# Edits to a Minibinder Against a YfiR Family Protein

The target is a YfiR family protein from unclassified Sulfurovum; the sequence shown may be one domain of it.

Target sequence: MKKIIVAFLSLNLLLLASNQERDLQAVFIGRLAQFVQWNHPKEHLFRITIIGNNPFGDLLNRLYKKKKIDGKSVEIQYITRLEEIGQTDILFVALENQQEIQKVILYAIKNSILTIGTQRGFAQRGGIVQLSFVMQKPHLVINHKTAQYSNIKIQAPLLAIAQEIIKGDE

Starting binder, 85 residues: MSARLRRRFRRVLRRARRILRRLVDGDDDDDDDFSPADLAAMAGLFSAARRLFRELRDSDDDDVDDDIFVVQFIIRFLRFFLAPR

The two are predicted to dock like this:
Amino acid sequence: MKKIIVAFLSLNLLLLASNQERDLQAVFIGRLAQFVQWNHPKEHLFRITIIGNNPFGDLLNRLYKKKKIDGKSVEIQYITRLEEIGQTDILFVALENQQEIQKVILYAIKNSILTIGTQRGFAQRGGIVQLSFVMQKPHLVINHKTAQYSNIKIQAPLLAIAQEIIKGDE
Amino acid sequence: MSARLRRRFRRVLRRARRILRRLVDGDDDDDDDFSPADLAAMAGLFSAARRLFRELRDSDDDDVDDDIFVVQFIIRFLRFFLAPR
């Protein structure tokens, strides 16, 4: 009885941790945006695009329905293929195929789009922000080199939170 | 890890989860600033997490490395959310 109860409680804690990972990612997106400068004309909307299998359900829409990012109203777009992409400030990459991920990363660099992904190696392959959870421990990697190539300035408070920074030759 | 440190670690995690839930459930404010209550909760937890980190680091118990990693992340995360724009 007690061993079964402990195992059941441990399983429930894992499920709660998974929901908290998603919640952390959703809140983190809005906060990190305040410490990023894009080198393009400012628009009235702050745009976040999810490409692939949306992991948030309606959480991003609810969270940013009335909240602003950098004084701007937030528009959330959901696409499945790169060809569907419009203008966006942030692109959350929820794809599984590595060749598709690489195409998206290259497109984002050319268009000064901040990429966020959870896949292992996302930052090493040219993604800008990797927020993954390994054994329920958060790992935040920032590819500062890619940000520079993308004409995106990442401010010191965001760099300081990263557990690893991929740097270029400065 | 001592029973006292385990209780404090669990309390830090519980407080962090409560703050995250409030940030996710926060509503109807057009401002991207945190409420005074949320700022106070984050600052209080930041102080408590730093104290816990020092006690874990100073303990002779070698099996607290995972706990230290998590508390360090909480400290870094709170510092980021408390940082002035």

No binder here has been made or tested in a laboratory: the structures and the effects on binding are all computed.

## V24L + R85E

Problem: In the starting design, which is the first current lead, binder V24 sits on helix 1 against target D23, and binder R85, at the tail, lies against target Q34. True or false: V24L + R85E is predicted to make the binder a weaker binder of the target.

Solution: True, it becomes far weaker in the prediction, and the lead stays. The model no longer places this mutant reliably, so no new contacts can be read. R85E reverses a charge and V24L adds bulk; either could be at fault.

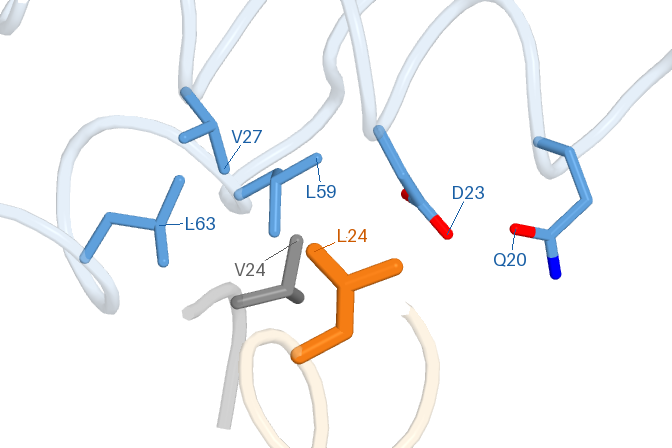
Close-up of V24L, with the old side chain gray, the new one orange and target residues Q20, D23, V27, L59 and L63 blue. Throughout, dashed lines are the polar contacts of just the one model drawn; the text follows the consensus of the predictions, so the two can differ.

## L20R + D30I + L82T

Problem: Binder L20, on helix 1, nestles among target Q20, D23, L24 and V27. Loop residue D30 only grazes target K66 and K68, and L82, on helix 3, grazes target R31. Does the L20R + D30I + L82T variant enhance predicted binding to the target?

Solution: No, it is predicted to reduce binding severely, and the lead is unchanged. No dependable placement survives. A likely contributor is L20R, which puts a charge where a greasy side chain met target L24 and V27, but the three edits are not separated.

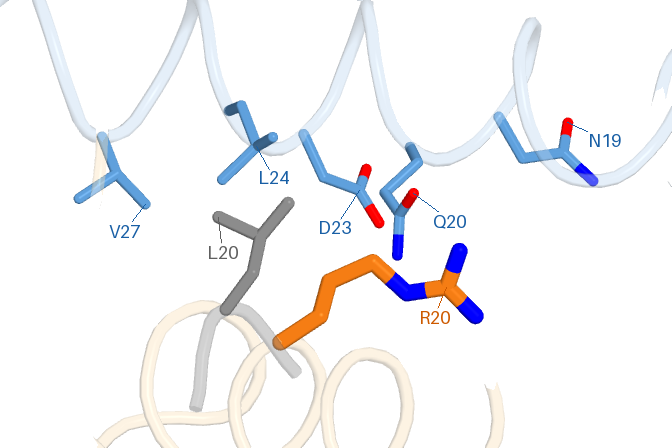
Close-up of L20R near target residues N19, Q20, D23, L24 and V27.

## L20F + R76Q

Problem: Here binder L20 stays hydrophobic but gains an aromatic ring. Binder R76, on helix 3, lies at the fringe of target I161, A162 and Q163 and loses its charge. Choose one label for the predicted effect of L20F + R76Q: beneficial, detrimental, or neutral.

Solution: Detrimental, by a large margin in the prediction; the lead holds. The mutant has no trustworthy pose. Phenylalanine may be too bulky for the space leucine fills, though the loss of charge at R76 could matter as well.

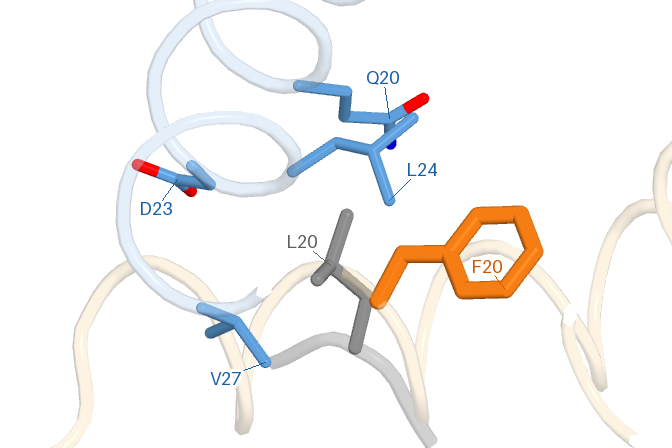
Close-up of L20F, laid onto the earlier design's pose, near target residues Q20, D23, L24 and V27.

## R17L

Problem: Binder R17, on helix 1, rests against target Q20. The edit swaps a long, charged side chain for a shorter, greasy one. We would like to know, if possible, whether the R17L variant should be considered a predicted downgrade from the current lead.

Solution: Yes, a large predicted downgrade, and the lead is kept. With a single edit, the loss belongs to this position. The binding pose is no longer predicted with confidence. Leucine cannot offer polar target Q20 the charged group that arginine has, which may be part of the cost.

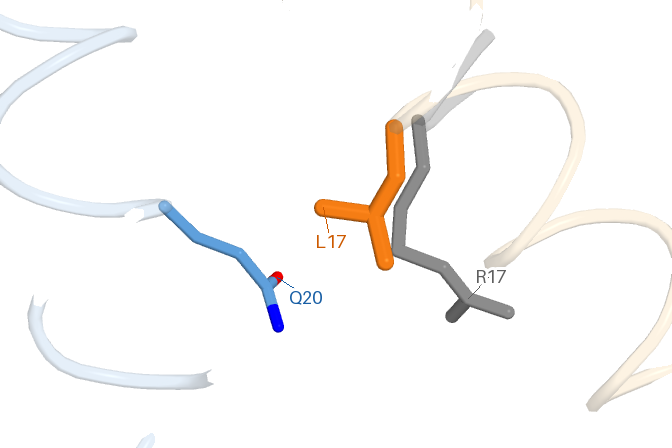
Close-up of R17L near target residue Q20.

## F80L + L82A

Problem: Binder F80, on helix 3, is buried among target F28, R31, L32, F35, P157, L158 and I161, and its backbone hydrogen-bonds to target R31. Its neighbor L82 only brushes target R31. True or false: F80L + L82A is predicted to make the binder a weaker binder of the target.

Solution: True, it becomes much weaker in the prediction, so the lead remains. The modelled placement is lost. Both edits trim hydrophobic bulk, a plausible cost beside so apolar a patch, but this mutant cannot say which one does the harm.

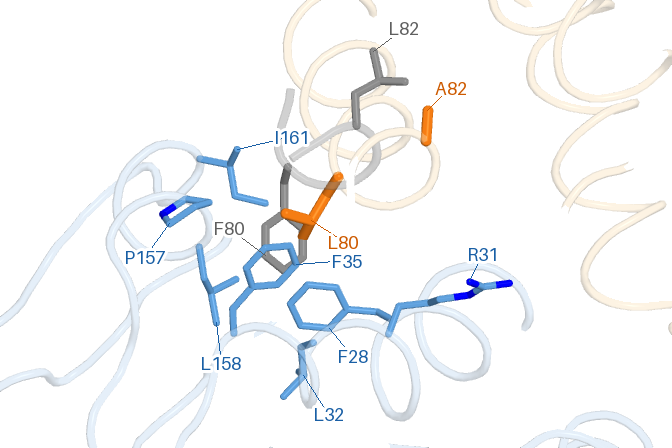
Close-up of F80L and L82A near target residues F28, R31, L32, F35, P157, L158 and I161.

## F77A + F81L

Problem: Binder F77 covers target L24, F28 and I161. Binder F81 lies over target V27 and R31, with a backbone hydrogen bond to R31. Both are on helix 3. Does the F77A + F81L variant enhance predicted binding to the target?

Solution: No, predicted binding drops sharply, and the lead stands. No reliable pose remains to inspect. Two aromatic rings vanish together, and alanine keeps little of the greasy surface that F77 offered, so lost packing is the likely reason; the shares of the two edits are unknown.

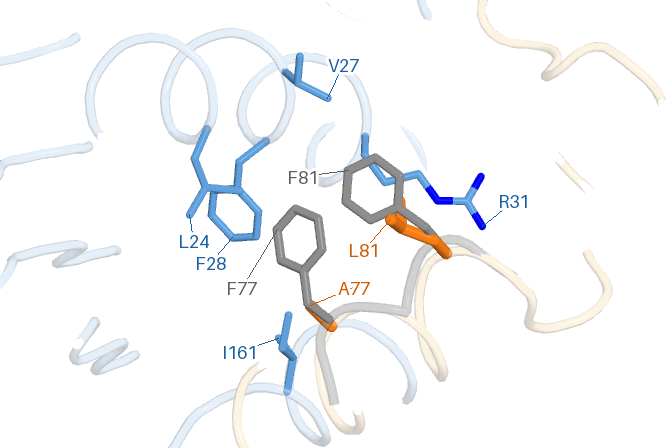
Close-up of F81L and F77A, laid onto the earlier design's pose, near target residues L24, V27, F28, R31 and I161.

## F69Y

Problem: Binder F69, on helix 3, leans on target K137, P138 and H139. Tyrosine keeps the ring and adds a hydroxyl. Choose one label for the predicted effect of F69Y: beneficial, detrimental, or neutral.

Solution: Beneficial in the prediction, and this mutant becomes the current lead. Y69 still lies against target K137, and its side chain now hydrogen-bonds to the backbone of target P138 and to target H139 and Q163. The hydroxyl probably earns the gain by giving these polar groups a partner.

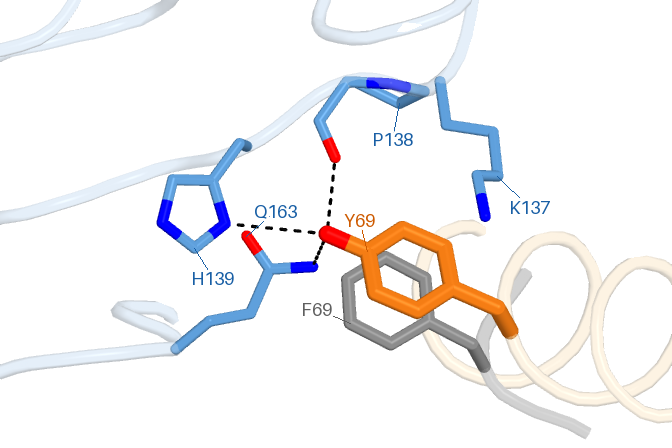
Close-up of F69Y near target residues K137, P138, H139 and Q163.

## D27S

Problem: Binder D27 is in the loop after helix 1 and has no lasting contact with the target. The edit replaces a negative charge with a small polar group. We would like to know, if possible, whether the D27S variant should be considered a predicted downgrade from the current lead.

Solution: No, essentially a lateral move in the prediction; the lead stays with F69Y. S27 finds no lasting partner either, which fits the flat result. Elsewhere, binder R85 comes near target R31, a pairing of like charges that is unlikely to help.

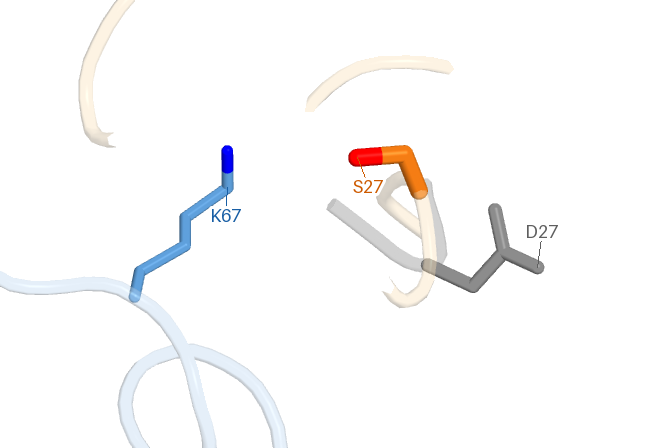
Close-up of D27S near target residue K67.

## F9S + F73M + F80I

Problem: Binder F9, on helix 1, has no steady partner on the target. On helix 3, F73 touches target L24 and P138, while F80 fills the patch around target F28, F35, P157, L158 and I161 and also meets R31 and L32. True or false: F9S + F73M + F80I is predicted to make the binder a weaker binder of the target.

Solution: True, it becomes far weaker in the prediction, and the lead is retained. The pose is not reliable. Three aromatic rings go at once, two of them from the interface, which may strip away needed packing; the edits cannot be ranked.

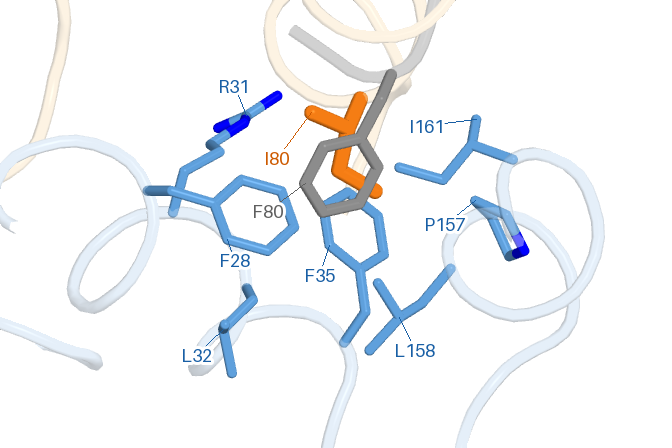
Close-up of F80I near target residues F28, R31, L32, F35, P157, L158 and I161.

## D28A

Problem: Binder D28, a loop residue, comes just within reach of target K66 and K67. Alanine removes its charge. Does the D28A variant enhance predicted binding to the target?

Solution: No, predicted binding is practically unaltered, and the lead does not change. A28 has no steady contact. Binder L20 picks up target Q20, while binder R85 approaches the like-charged target R31. The original touch was so slight that losing it probably costs little.

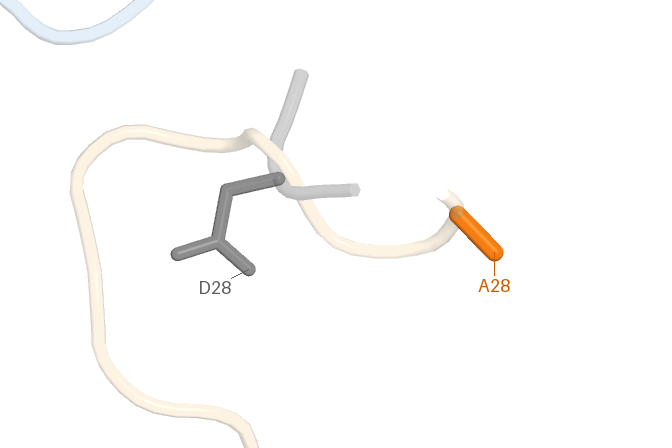
Close-up of D28A, with the old binder laid onto the new pose and no target residue close enough to be drawn.

## F9Y

Problem: Binder F9 is tested alone, again from a position on helix 1 without a steady target contact. Choose one label for the predicted effect of F9Y: beneficial, detrimental, or neutral.

Solution: Neutral in the prediction, so the lead stays put. Y9 also lacks a steady partner, though binder L20 now reaches target Q20. A hydroxyl added away from the main contacts has little to act on.

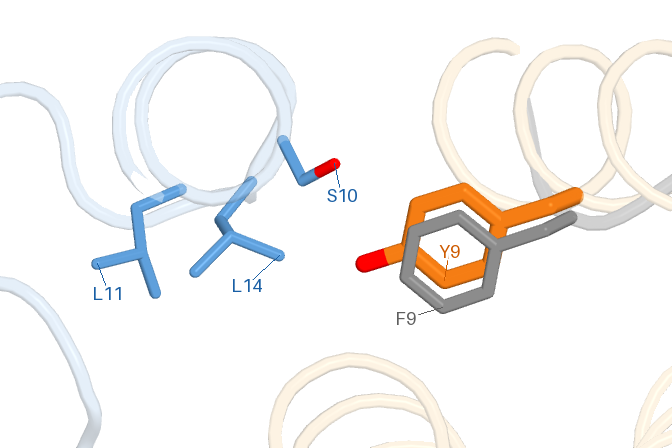
Close-up of F9Y near target residues S10, L11 and L14.

## R85P

Problem: Binder R85, the last residue, lies along target Q34. Proline is uncharged and rigid. We would like to know, if possible, whether the R85P variant should be considered a predicted downgrade from the current lead.

Solution: No, the prediction shows little more than a sidestep, and the lead is kept. P85 trades target Q34 for target F35. A nonpolar residue suits an aromatic neighbor, which may offset the contact given up.

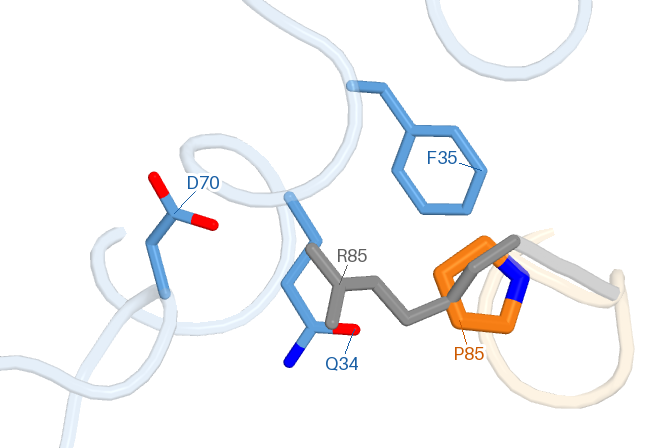
Close-up of R85P near target residues Q34, F35 and D70.

## L23I + Y69R + R85A

Problem: Binder L23, on helix 1, meets target V27. Binder Y69 lies on target K137 and hydrogen-bonds to the backbone of P138 and to H139 and Q163. Binder R85 touches target Q34. True or false: L23I + Y69R + R85A is predicted to make the binder a weaker binder of the target.

Solution: True, much weaker in the prediction; the lead survives. I23 still meets target V27 and A85 still meets Q34. R69, however, loses the hydrogen bonds and sets its positive charge near that of target K137. That repulsion is the likeliest cause, though the edits were not tried separately.

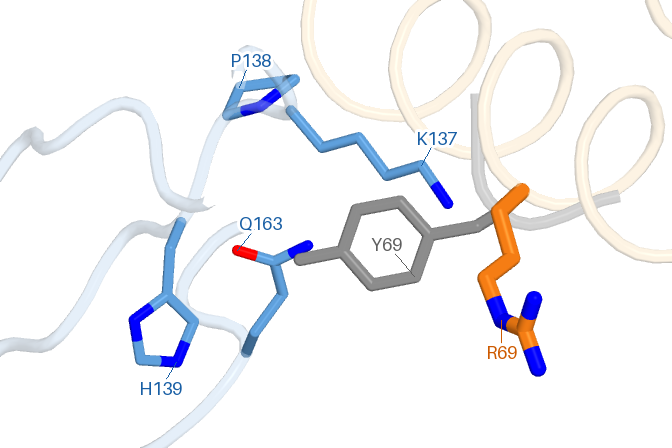
Close-up of Y69R near target residues K137, P138, H139 and Q163.

## F9M

Problem: Binder F9, still without a steady target contact, now becomes a flexible, nonaromatic methionine. Does the F9M variant enhance predicted binding to the target?

Solution: No, predicted binding stays about level, and so does the lead. M9 makes no lasting contact, while binder L20 gains target Q20. As with F9Y, the site seems too far from the main contacts to matter much.

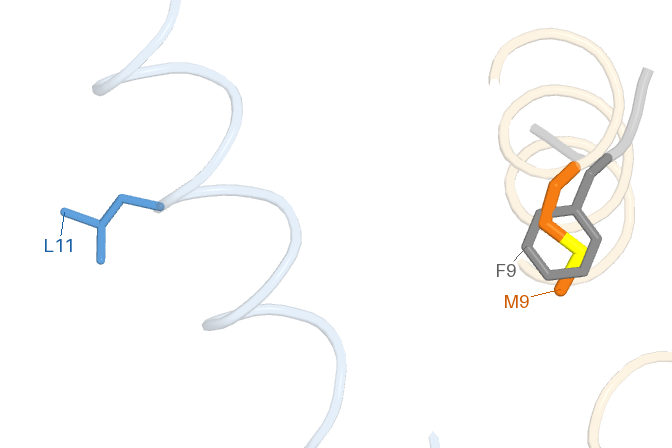
Close-up of F9M near target residue L11.

## L13D + L23Q + F80K

Problem: On helix 1, binder L13 touches target L14 and binder L23 touches target V27. On helix 3, binder F80 occupies its largely apolar patch around target F28, F35 and L158. All three edits bring in polar or charged groups. Choose one label for the predicted effect of L13D + L23Q + F80K: beneficial, detrimental, or neutral.

Solution: Detrimental, and heavily so in the prediction; the lead is untouched. The pose cannot be trusted. Polar and charged groups are poor company for these greasy target residues, a likely reason for the set as a whole.

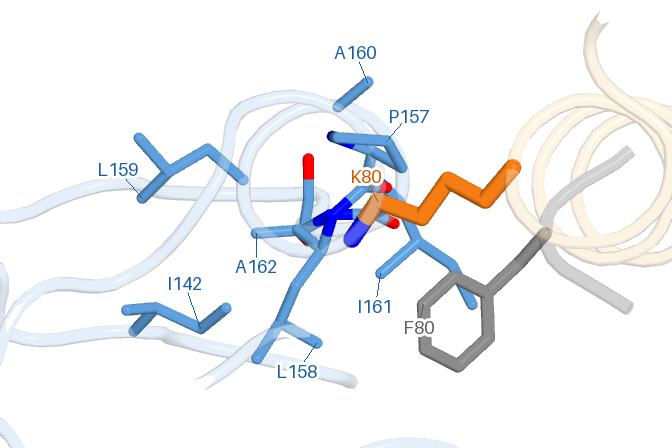
Close-up of F80K, laid onto the earlier design's pose, near target residues I142, P157, L158, L159, A160, I161 and A162.

## R17M + D30E + F81N

Problem: Binder R17 rests on target Q20, D30 skims target K66, K67 and K68, and F81 covers target V27 and R31 while its backbone hydrogen-bonds to R31. We would like to know, if possible, whether the R17M + D30E + F81N variant should be considered a predicted downgrade from the current lead.

Solution: Yes, a steep predicted downgrade, and the lead remains. No sound placement is left. D30E keeps its charge, so the likelier suspects are the lost charge at R17 and the polar group replacing F81's ring.

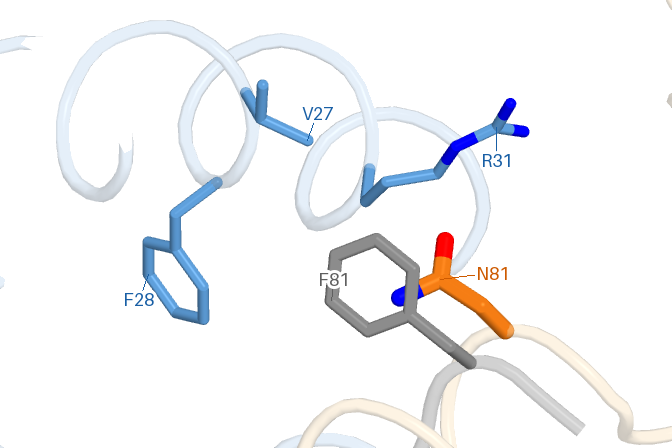
Close-up of F81N near target residues V27, F28 and R31.

## D67A + V70I

Problem: Both residues are on helix 3. Binder D67 has no steady target contact, and binder V70 just grazes target K137. True or false: D67A + V70I is predicted to make the binder a weaker binder of the target.

Solution: False, it becomes a stronger binder in the prediction, and it takes over as the current lead. I70 now skims target L14, A67 stays without a partner, and binder L20 gains target Q20. These small shifts do not fully explain the gain, and the two edits are not separated.

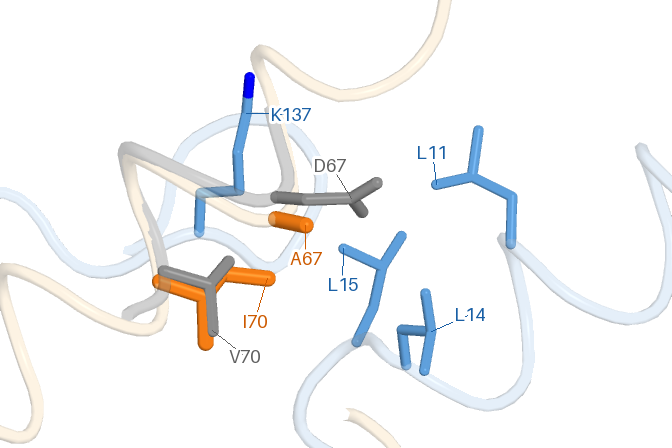
Close-up of V70I and D67A near target residues L11, L14, L15 and K137.

## D27S + F80L + R85P

Problem: Binder D27 has no steady partner, F80 fills the patch around target F28, F35, P157, L158 and I161, and R85 lies on target Q34. Does the D27S + F80L + R85P variant enhance predicted binding to the target?

Solution: Yes, it is predicted to enhance binding, and it becomes the lead. S27's side chain hydrogen-bonds to the backbone of target R62, and S27 also touches L63. L80 gives up target L32 but keeps the rest of its patch and its backbone bond to R31. P85 only skims its neighbors. D27S and R85P were each neutral alone in an earlier lead, so the gain may come from F80L or from the combination.

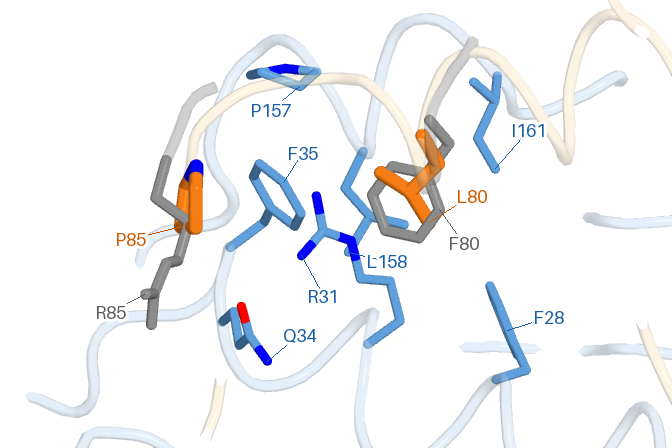
Close-up of F80L and R85P near target residues F28, R31, Q34, F35, P157, L158 and I161.

## The Best Design

The best design overall is this last mutant, which carries F69Y, D67A, V70I, D27S, F80L and R85P. It is predicted to bind far better than the starting design.

Final binder: MSARLRRRFRRVLRRARRILRRLVDGSDDDDDDFSPADLAAMAGLFSAARRLFRELRDSDDDDVDDAIYIVQFIIRFLRLFLAPP

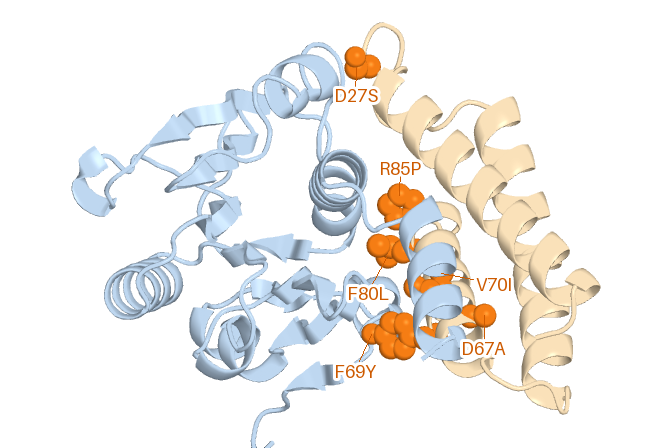
The whole final complex, with the target pale blue, the binder pale orange and the side chains that differ from the start shown as orange spheres.

## What This Target Wants from a Binder

The predictions favor a greasy face built from two helices. On helix 1, binder L20 and L23 cover target V27, with L20 also reaching L24. On helix 3, F73, F77, L80 and F81 meet target residues such as L24, V27, F28 and L158. These positions call for hydrophobic side chains, but shape counts too: at position 80 leucine appears in the best design, while isoleucine and lysine appear only in mutants that fail.

Polar groups help at the edges. Tyrosine at 69 has the clearest support, since that edit was tested alone. Binder D66 pairs its negative charge with target K137, and R17 is worth keeping beside target Q20. S27 is useful in the final design, though it was neutral by itself earlier.

What to avoid is a positive charge near target K137 and, probably, polar or charged groups within the greasy face; most of that evidence comes from edits made together. Position 9 tolerates tyrosine or methionine, and position 85 tolerates proline, so the predictions give little reason to expect large gains from those swaps alone.